# Side-chain changes in an antibody Fv modelled against a bacterial nucleotidyltransferase family protein

The starting design was an antibody Fv directed at a nucleotidyltransferase family protein from a Lentisphaerota bacterium, or possibly one domain of it.

Target sequence: MKDKQQILSLFESNGGLLRRLGVMRIGLFGSVARGDATRDSDVDVLVEFTRAGHTFDNFNRLCDFLEANIGMNYDLITPQSLKPRVRQKVANEVQYAAFAG

Starting design: VH: QVQLVESGGGVVQPGGSLRLSCAASGFTFSKHFMHWVRQVPGKGLEWVAIIFRPHALKYYADSVQGRFTISRDNSKKTLFLRMNSLRAEDTAVYYCAKNDRDATAGPYWGQGTLVTVSS VL: DIQMTQSPSTLSASVGDRVTITCRASQGISNYLAWYQQKPGKAPKLLIYKASILQSGVPSRFSGSGSGTEFTLTITSLQPEDFATYYCQQYRFPFTFGQGTKVEIK

Modelled complex:
């Protein structure tokens, strides 16, 4: 199971690539973000794209990046896809990567 | 040789439930968006739902929101549609479909499975 | 939802004819438009995606054009196997199909 800080560092180290994919913000939520992940837990990733970058192609390329770097046990969600109850729960626990400018 | 095979259709009373399955082969299932599309006999195509790779991001047509649930089991290479609170207007042939880089419903479609909602 | 309106609903044509089907979106969809052919008892077949790109294996007599809200499918020399129903699909979001255009033998 990948560690929260290791994954956030991965995102921070790849800020240039992520920006080229239209990523405005990317963070972790769920059990990995809370620190109670088990071996069977998925890595729950929240992504916000720019309007122009919110394409199926960029979504696919981000999935390819995640699979190559953190493996197959992940999920990728946008805030807009969440019901209000779930969005609020996610907002309370999400930890965003800090892109260097 | 992509193959998509739907099953689970049948006759059900209004208010009833069904679970459709789509068995997939010939591609890496977990890396693809999957769709359900339906066609009422004698009418046109209606998109029903999409599930993104790998499995949690989902969207539904307004006509089925809150009643239908799309899901996938990537280890079994199977797409599902659980249909609750069925209505006469849900009578249709239901197709599963795949595209990996775009959100078109094709080029790959199953043969379809018929759902009939009748009293 | 983005409404897709096809015209005509039914079209009578002869082998060899040039036929044109139009599809109008209720709001701009850029080039996120696909065309499908469907014959009775069969699943739809993708012909064109991104408004103008021919799917592999589709004959060159099929072409697509347009962007924004107005799109056209053209068959430059109608063949016997082209008598079918044609659908446009927008995939900008959400996903909607046009009501279909039936191309019948004259």
């Amino acid at each position: 199971m990948k560690d929260k800080q290791q994954i956030l560092s991965l995102f921070e180290s790849n800020g240039g690539l992520l920006r080229r994919l239209g990523v405005m913000r990317i963070g972790l939520f769920g059990s990995v973000a809370r620190g109670d992940a088990t071996r069977d837990s998925d890595v729950d990733v929240l992504v916000e794209f720019t309007r122009a970058g919110h394409t199926f192609d960029n979504f696919n390329r981000l999935c390819d990046f995640l699979e190559a770097n953190i493996g197959m046990n992940y999920d990728l969600i946008t805030p807009q896809s969440l019901k209000p109850r779930v969005r609020q729960k996610v907002a309370n626990e999400v930890q965003y990567a800090a892109f260097a400018g | 040789q992509v193959q998509l095979v739907e099953s689970g259709g049948g006759v059900v009373q209004p208010g009833g439930s069904l679970r459709l399955s789509c068995a997939a082969s010939g591609f890496t299932f977990s890396k693809h968006f999957m769709h359900w599309v339906r066609q009422v006999p004698g009418k046109g195509l209606e998109w029903v739902a999409i599930i993104f790779r790998p499995h949690a991001l989902k969207y539904y047509a307004d006509s089925v929101q809150g009643r239908f649930t799309i899901s996938r089991d990537n280890s079994k290479k199977t797409l599902f549609l659980r249909m609750n609170s069925l209505r006469a207007e849900d009578t249709a042939v239901y197709y599963c479909a795949k595209n990996d880089r775009d959100a078109t419903a094709g080029p790959y479609w199953g043969q379809g499975t018929l759902v009939t909602v009748s009293s | 939802d983005i409404q897709m309106t096809q015209s005509p609903s039914t079209l009578s044509a002869s082998v060899g004819d040039r036929v044109t089907i139009t599809c109008r979106a209720s709001q701009g969809i850029s080039n996120y438009l696909a065309w499908y052919q469907q014959k009775p008892g069969k699943a739809p077949k993708l012909l064109i995606y991104k408004a103008s790109i021919l799917q592999s294996g589709v004959p060159s007599r099929f072409s697509g054009s347009g962007s924004g809200t107005e799109f056209t499918l053209t068959i430059t020399s109608l063949q016997p196997e082209d008598f079918a129903t044609y659908y446009c699909q927008q995939y900008r979001f959400p996903f909607t199909f046009g009501q279909g255009t039936k191309v019948e033998i004259k």

All structures and outcomes described here were computational predictions, untested by experiment. Antibody residues are labelled VH or VL and numbered sequentially along each chain.

The Fv sat across a helix and a strand of the target. VH F33, F52 and A103 and VL F95 gathered around the helical target residue F56, with VH F33, F52 and L57 covering target F59. Further along the helix, VH K31, R53 and R101 formed salt bridges in the acidic patch of target D64 and E67. VH P54, H55 and A56, in CDR-H2, lay against the strand at target D75.

Each mutant was compared with the working design, the best obtained up to that point.

## 1. VH L57A, R101Y and A103L

Combining VH L57A, R101Y and A103L made the modelled interaction far weaker. The original residues had contacted target F59 and S81, D64, and F56, respectively. The mutant could not be placed reliably, so the cost of each change remained unknown.

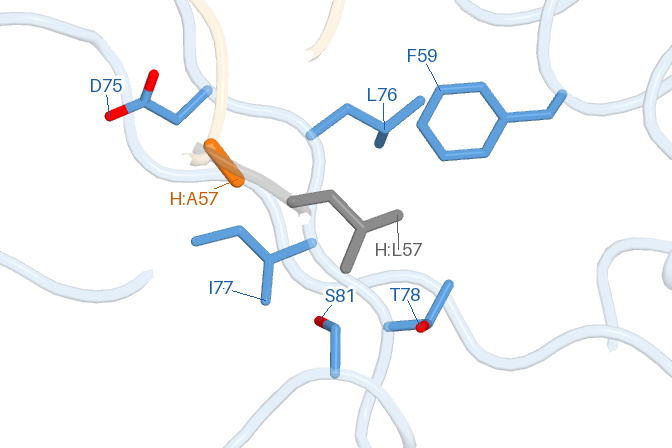
VH L57A near target F59, I77 and S81, with the old side chain gray, the new one orange and target residues blue. The close-ups each come from a single predicted structure, whose polar contacts are dashed; some don't hold up in repeat predictions, and the text doesn't count them.

## 2. VH K31R

With VH K31R, in CDR-H1, predicted affinity was higher, and this mutant became the working design. Both lysine and arginine formed a salt bridge with target E67. The contacts did not explain the gain, although arginine's broad guanidinium group may have met the carboxylate more favorably.

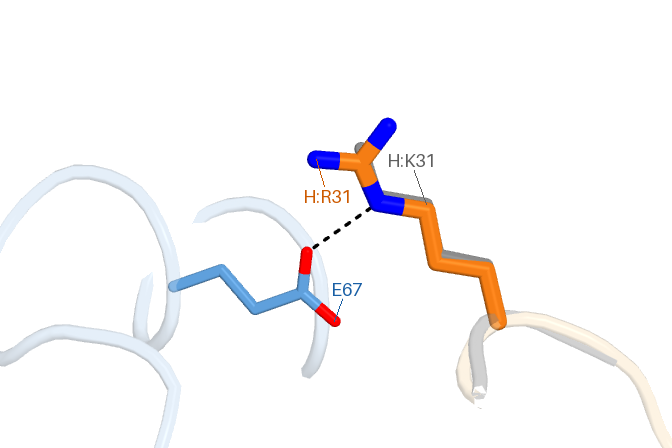
VH K31R beside target E67.

## 3. VH F52L with VL R92Y and P94Y

The mutant carrying VH F52L with VL R92Y and P94Y ranked worse. Leucine kept the contacts with target F56 and F59. In CDR-L3, previously marginal at both positions, VL Y92 hydrogen-bonded to the backbone of target A52 and rested against T55, while VL Y94 grazed target F56. However, CDR-H2 lost several contacts with target D75, perhaps outweighing these gains.

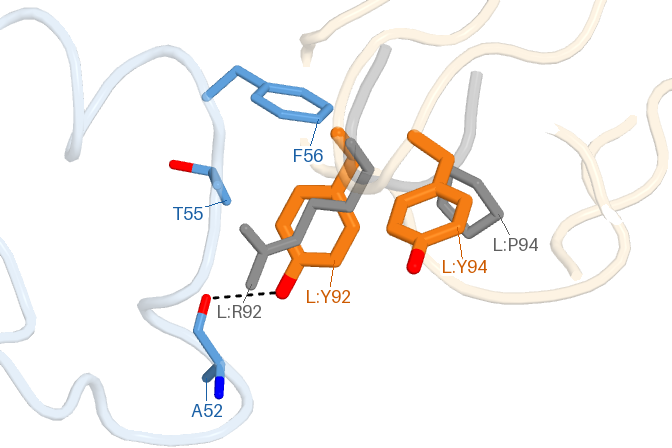
VL R92Y and P94Y near target A52, T55 and F56, with the old binder laid onto the new pose.

## 4. VH F33L and L57I with VL F95W

Predicted affinity was much lower for VH F33L and L57I with VL F95W. All the original side chains had lain against target F56 or F59. No dependable pose emerged, suggesting that hydrophobicity alone was insufficient here, though no single change could be blamed.

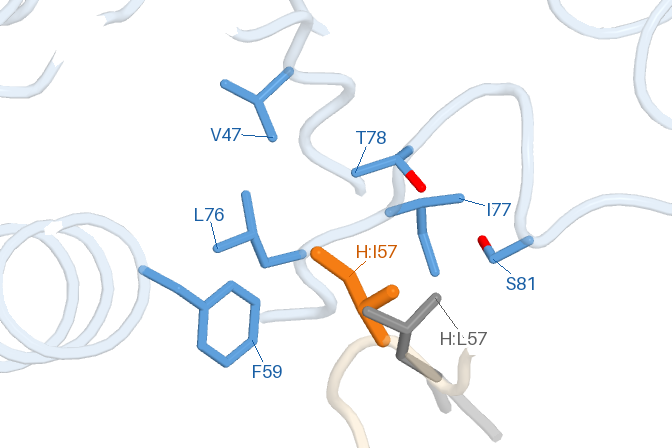
VH L57I near target F59, I77 and S81.

## 5. VL R92Y

On its own, VL R92Y weakened the modelled interaction. Arginine had skimmed target R51 and H54, whereas tyrosine only brushed F56. VH I50 gained contact with target F56, but VH P54 and the A56 backbone lost hold of target D75, a possible source of the decline.

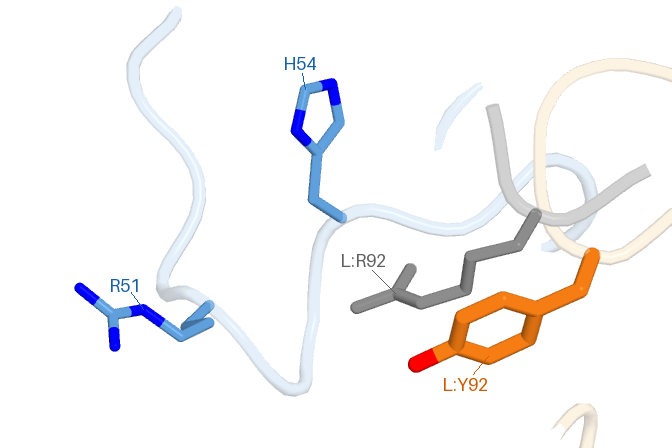
VL R92Y near target R51 and H54.

## 6. VL P94Y

VL P94Y alone ranked far worse. Neither residue made lasting contact with the target, and the only loss was between VH P54 and target D75. This hardly explained so large a drop; removing proline may have altered the CDR-L3 loop in this background.

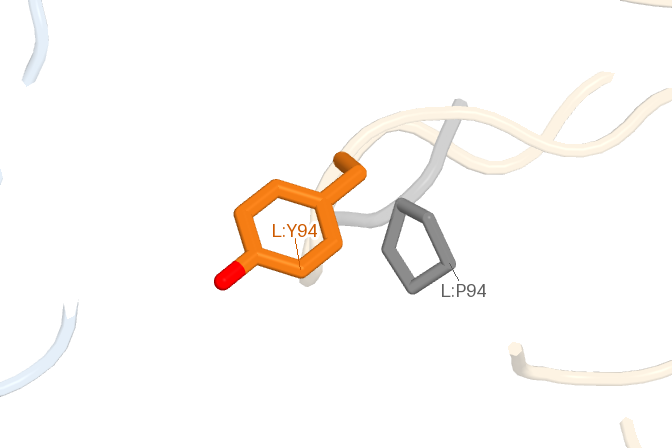
VL P94Y, with no target residue close enough to be drawn.

## 7. VH F33S and F52Y with VL Y32H

Together, VH F33S, VH F52Y and VL Y32H lowered predicted affinity. Serine retained target F56 but gave up F59 and N60, while VH Y52 kept both phenylalanine contacts. VL H32 lost a faint touch on target T55. Hydrogen bonds from VH R53 to target N60 and from VH A56 to target D75 also disappeared, so the cost may have been distributed.

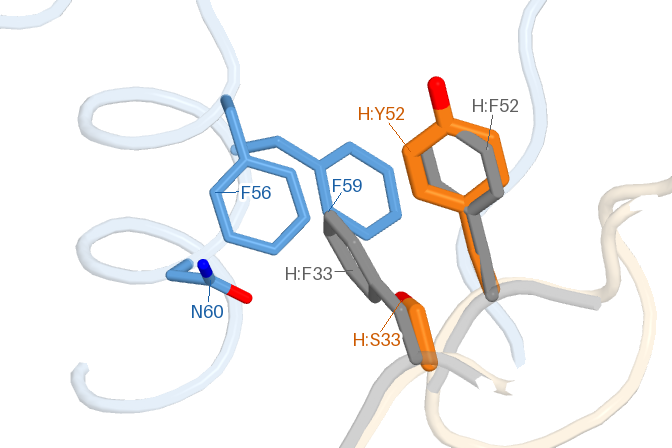
VH F52Y and F33S near target F56, F59 and N60.

## 8. VH F52Y and Y59G with VL Y91T

The modelled interaction became weaker with VH F52Y and Y59G plus VL Y91T. This time VH Y52 reached target F59 but not F56. The smaller replacements also removed glancing contacts, from VH Y59 to target T78 and S81 and from VL Y91 to target F56. Thinner coverage of that phenylalanine was a plausible cause.

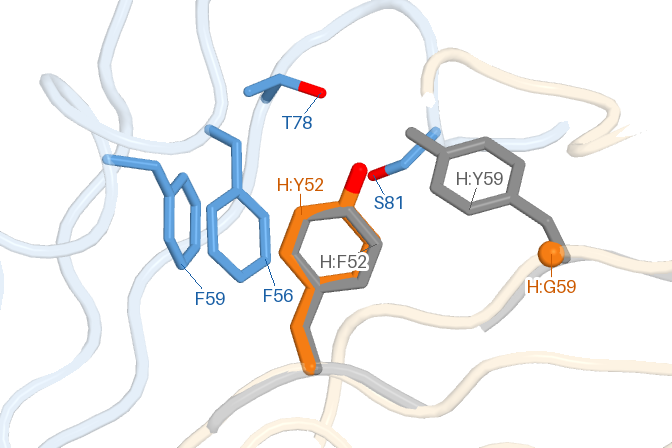
VH F52Y and Y59G near target F56, F59, T78 and S81.

## 9. VH F33D

The single change VH F33D gave a much lower predicted affinity. Phenylalanine had covered target F56, F59 and N60; aspartate scarcely reached N60. Despite new contacts elsewhere, the VH R31 salt bridge and some contacts with target D75 were lost. A short, charged side chain probably suited this aromatic surface poorly.

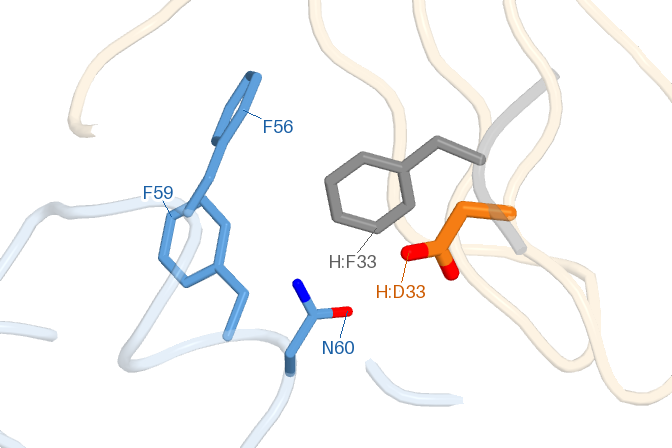
VH F33D near target F56, F59 and N60.

## 10. VH F33T and P54M with VL Y32I

VH F33T and P54M, combined with VL Y32I, ranked far worse. The changes removed the ring covering target F56 and F59, the proline against target Y74 and D75, and a tyrosine at the margin near target T55. The resulting pose was too uncertain to interpret.

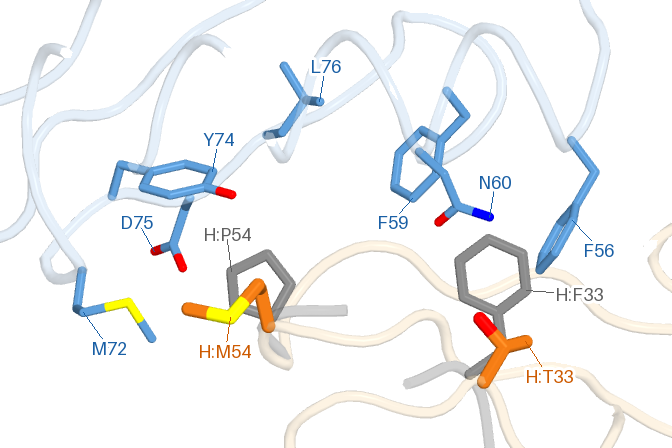
VH P54M and F33T near target F56, F59, Y74 and D75.

## 11. VH F52L, H55R and A56S

Changing CDR-H2 by VH F52L, H55R and A56S strengthened the modelled interaction, and all three were carried forward. Leucine preserved the contacts with target F56 and F59. VH H55 had hydrogen-bonded to target D75 in the working design, whereas arginine formed a salt bridge with D42 in a target loop.

Serine kept alanine's backbone hydrogen bond to target D75 and added another, and the VH R101 backbone bonded to target N60. Better pairing with the aspartates was a likely explanation, but no change was tested alone.

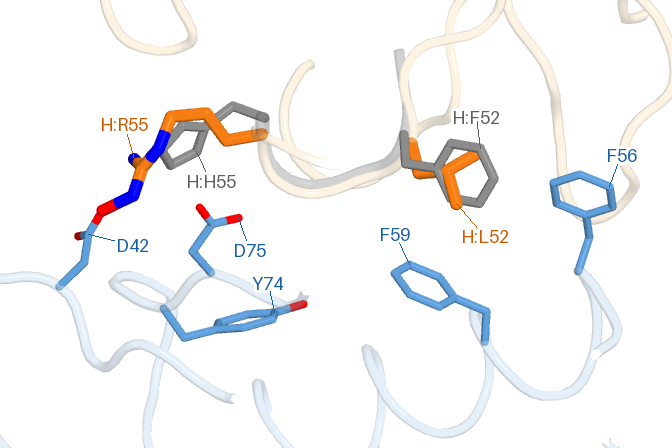
VH H55R and F52L near target D42, F56, F59 and D75.

## 12. VL P94Y

In the new working design, VL P94Y lowered predicted affinity. Tyrosine just reached target F56, where proline had made no stable contact. Neighboring VL F93 lost that same residue, and VH R31 lay less closely against target E67, which suggested a poor exchange.

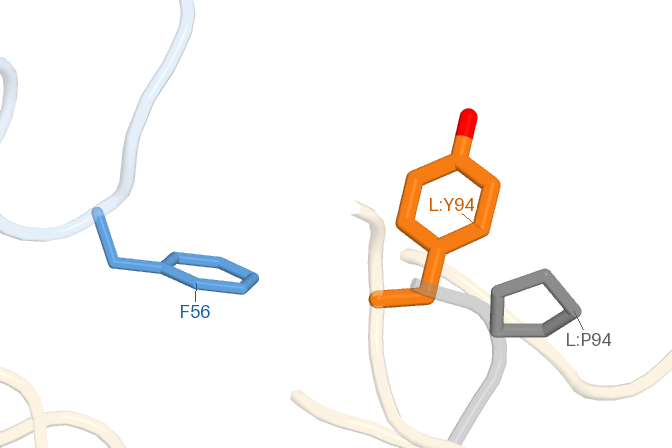
VL P94Y near target F56.

## 13. VH F33W with VL Y32F and F93L

With VH F33W and VL Y32F and F93L, the modelled interaction was far weaker. Tryptophan kept target N60 but lost F56 and F59, and the VH R101 backbone bond to target N60 vanished. VL position 32 stayed clear of the target, while VL L93 retained target F56. The contacts pointed to an ill-fitting indole, although that change was not isolated.

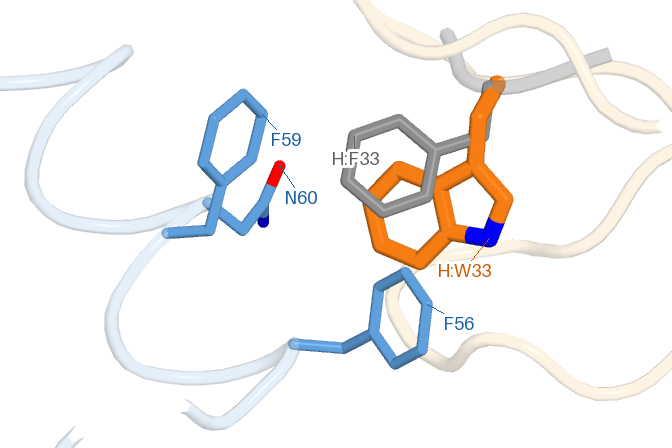
VH F33W near target F56, F59 and N60.

## 14. VH P54G

VH P54G ranked far worse. Proline had rested against target Y74 and D75, whereas glycine hardly met D75. VH S56 and L57 gained contacts with target I77 and L76, respectively, but the backbone hydrogen bonds from VH S56 and R101 were lost. Proline probably supplied both contact surface and the rigidity to align CDR-H2 with the strand.

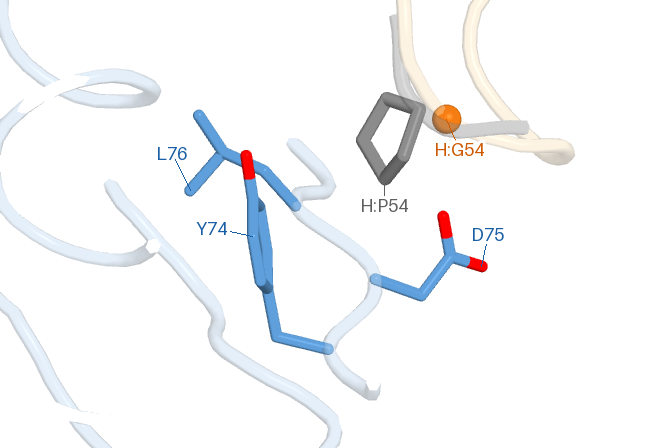
VH P54G near target Y74, D75 and L76.

## 15. VH H32Y

Predicted affinity was essentially unchanged by VH H32Y, and histidine was retained. Although flanked by interface residues in CDR-H1, neither side chain engaged the target consistently.

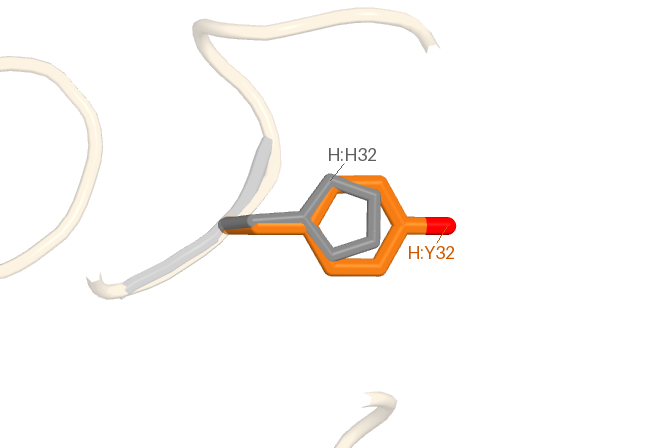
VH H32Y, with no target residue close enough to be drawn.

## 16. VH L57Q with VL P94Y and F95E

The combination of VH L57Q with VL P94Y and F95E ranked better and became the working design. Leucine had offered only nonpolar contact with target F59 and S81. Glutamine kept F59, reached I77 and T78, and hydrogen-bonded to S81 and to both the side chain and backbone of T78.

VL Y94 and E95 only skimmed target F56, which VL F95 had covered, but VH I50 now met it. VH R31 also reached target M72, and VH Y59 bonded to target H54. Since VL P94Y had ranked worse alone, glutamine was the likeliest contributor, though the changes could have acted jointly.

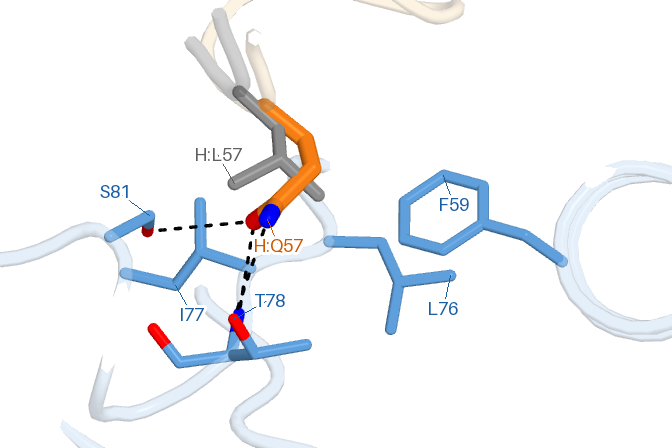
VH L57Q near target F59, I77, T78 and S81.

## 17. VH Q57R

After VH Q57R, predicted affinity was much lower. Arginine formed a salt bridge with target D75 and still touched I77, but abandoned F59 and the hydrogen bonds to T78 and S81. VH R31 and P54 also lost contacts. Salt bridges gained here and between VH R101 and target D64 apparently could not compensate for glutamine's fit.

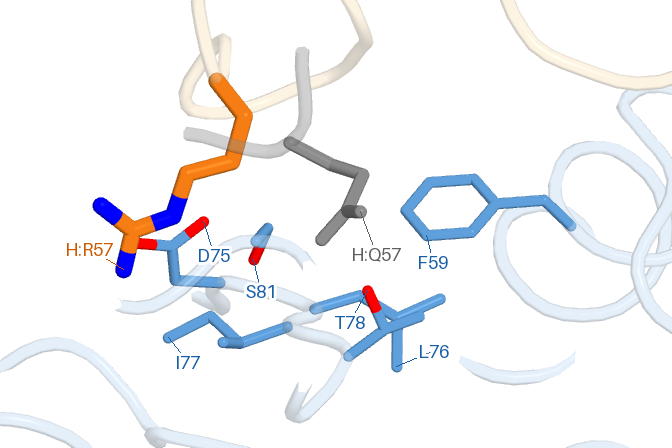
VH Q57R near target F59, D75, I77, T78 and S81.

## The final design and the target's preferences

Mutant 16 was the best overall, ranking far better than the start with a confidently predicted interface. It carried VH K31R, F52L, H55R, A56S and L57Q, together with VL P94Y and F95E.

Final design: VH: QVQLVESGGGVVQPGGSLRLSCAASGFTFSRHFMHWVRQVPGKGLEWVAIILRPRSQKYYADSVQGRFTISRDNSKKTLFLRMNSLRAEDTAVYYCAKNDRDATAGPYWGQGTLVTVSS VL: DIQMTQSPSTLSASVGDRVTITCRASQGISNYLAWYQQKPGKAPKLLIYKASILQSGVPSRFSGSGSGTEFTLTITSLQPEDFATYYCQQYRFYETFGQGTKVEIK

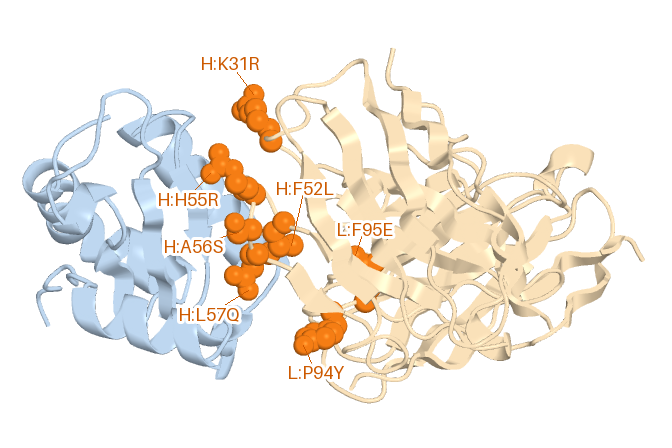
The final complex, with the target pale blue, the binder pale orange and side chains that differ from the start as orange spheres.

The predictions favored nonpolar cover for target F56 and F59, centered on phenylalanine at VH 33 and supported by VH I50, L52 and A103 and VL F93. On the acidic patches they favored arginine: VH R31 at target E67, the unvaried VH R53 at target D64 and E67, and VH R55 at target D42. Along the strand and just beyond it, they favored proline at VH 54, a small hydrogen-bonding residue at VH 56 for target D75, and neutral glutamine at VH 57 for target T78 and S81. Support for VH L52, R55 and S56 came only from their combination.

The predictions argued against replacing VH F33, since every mutant that did so ranked worse, and against glycine at VH 54 or arginine at VH 57. They also disfavored tyrosine introduced alone at VL 92 or 94; VL R92 ultimately contacted target A52, T55 and F56. New contacts elsewhere did not raise predicted affinity when CDR-H2 loosened its hold on the strand at target D75.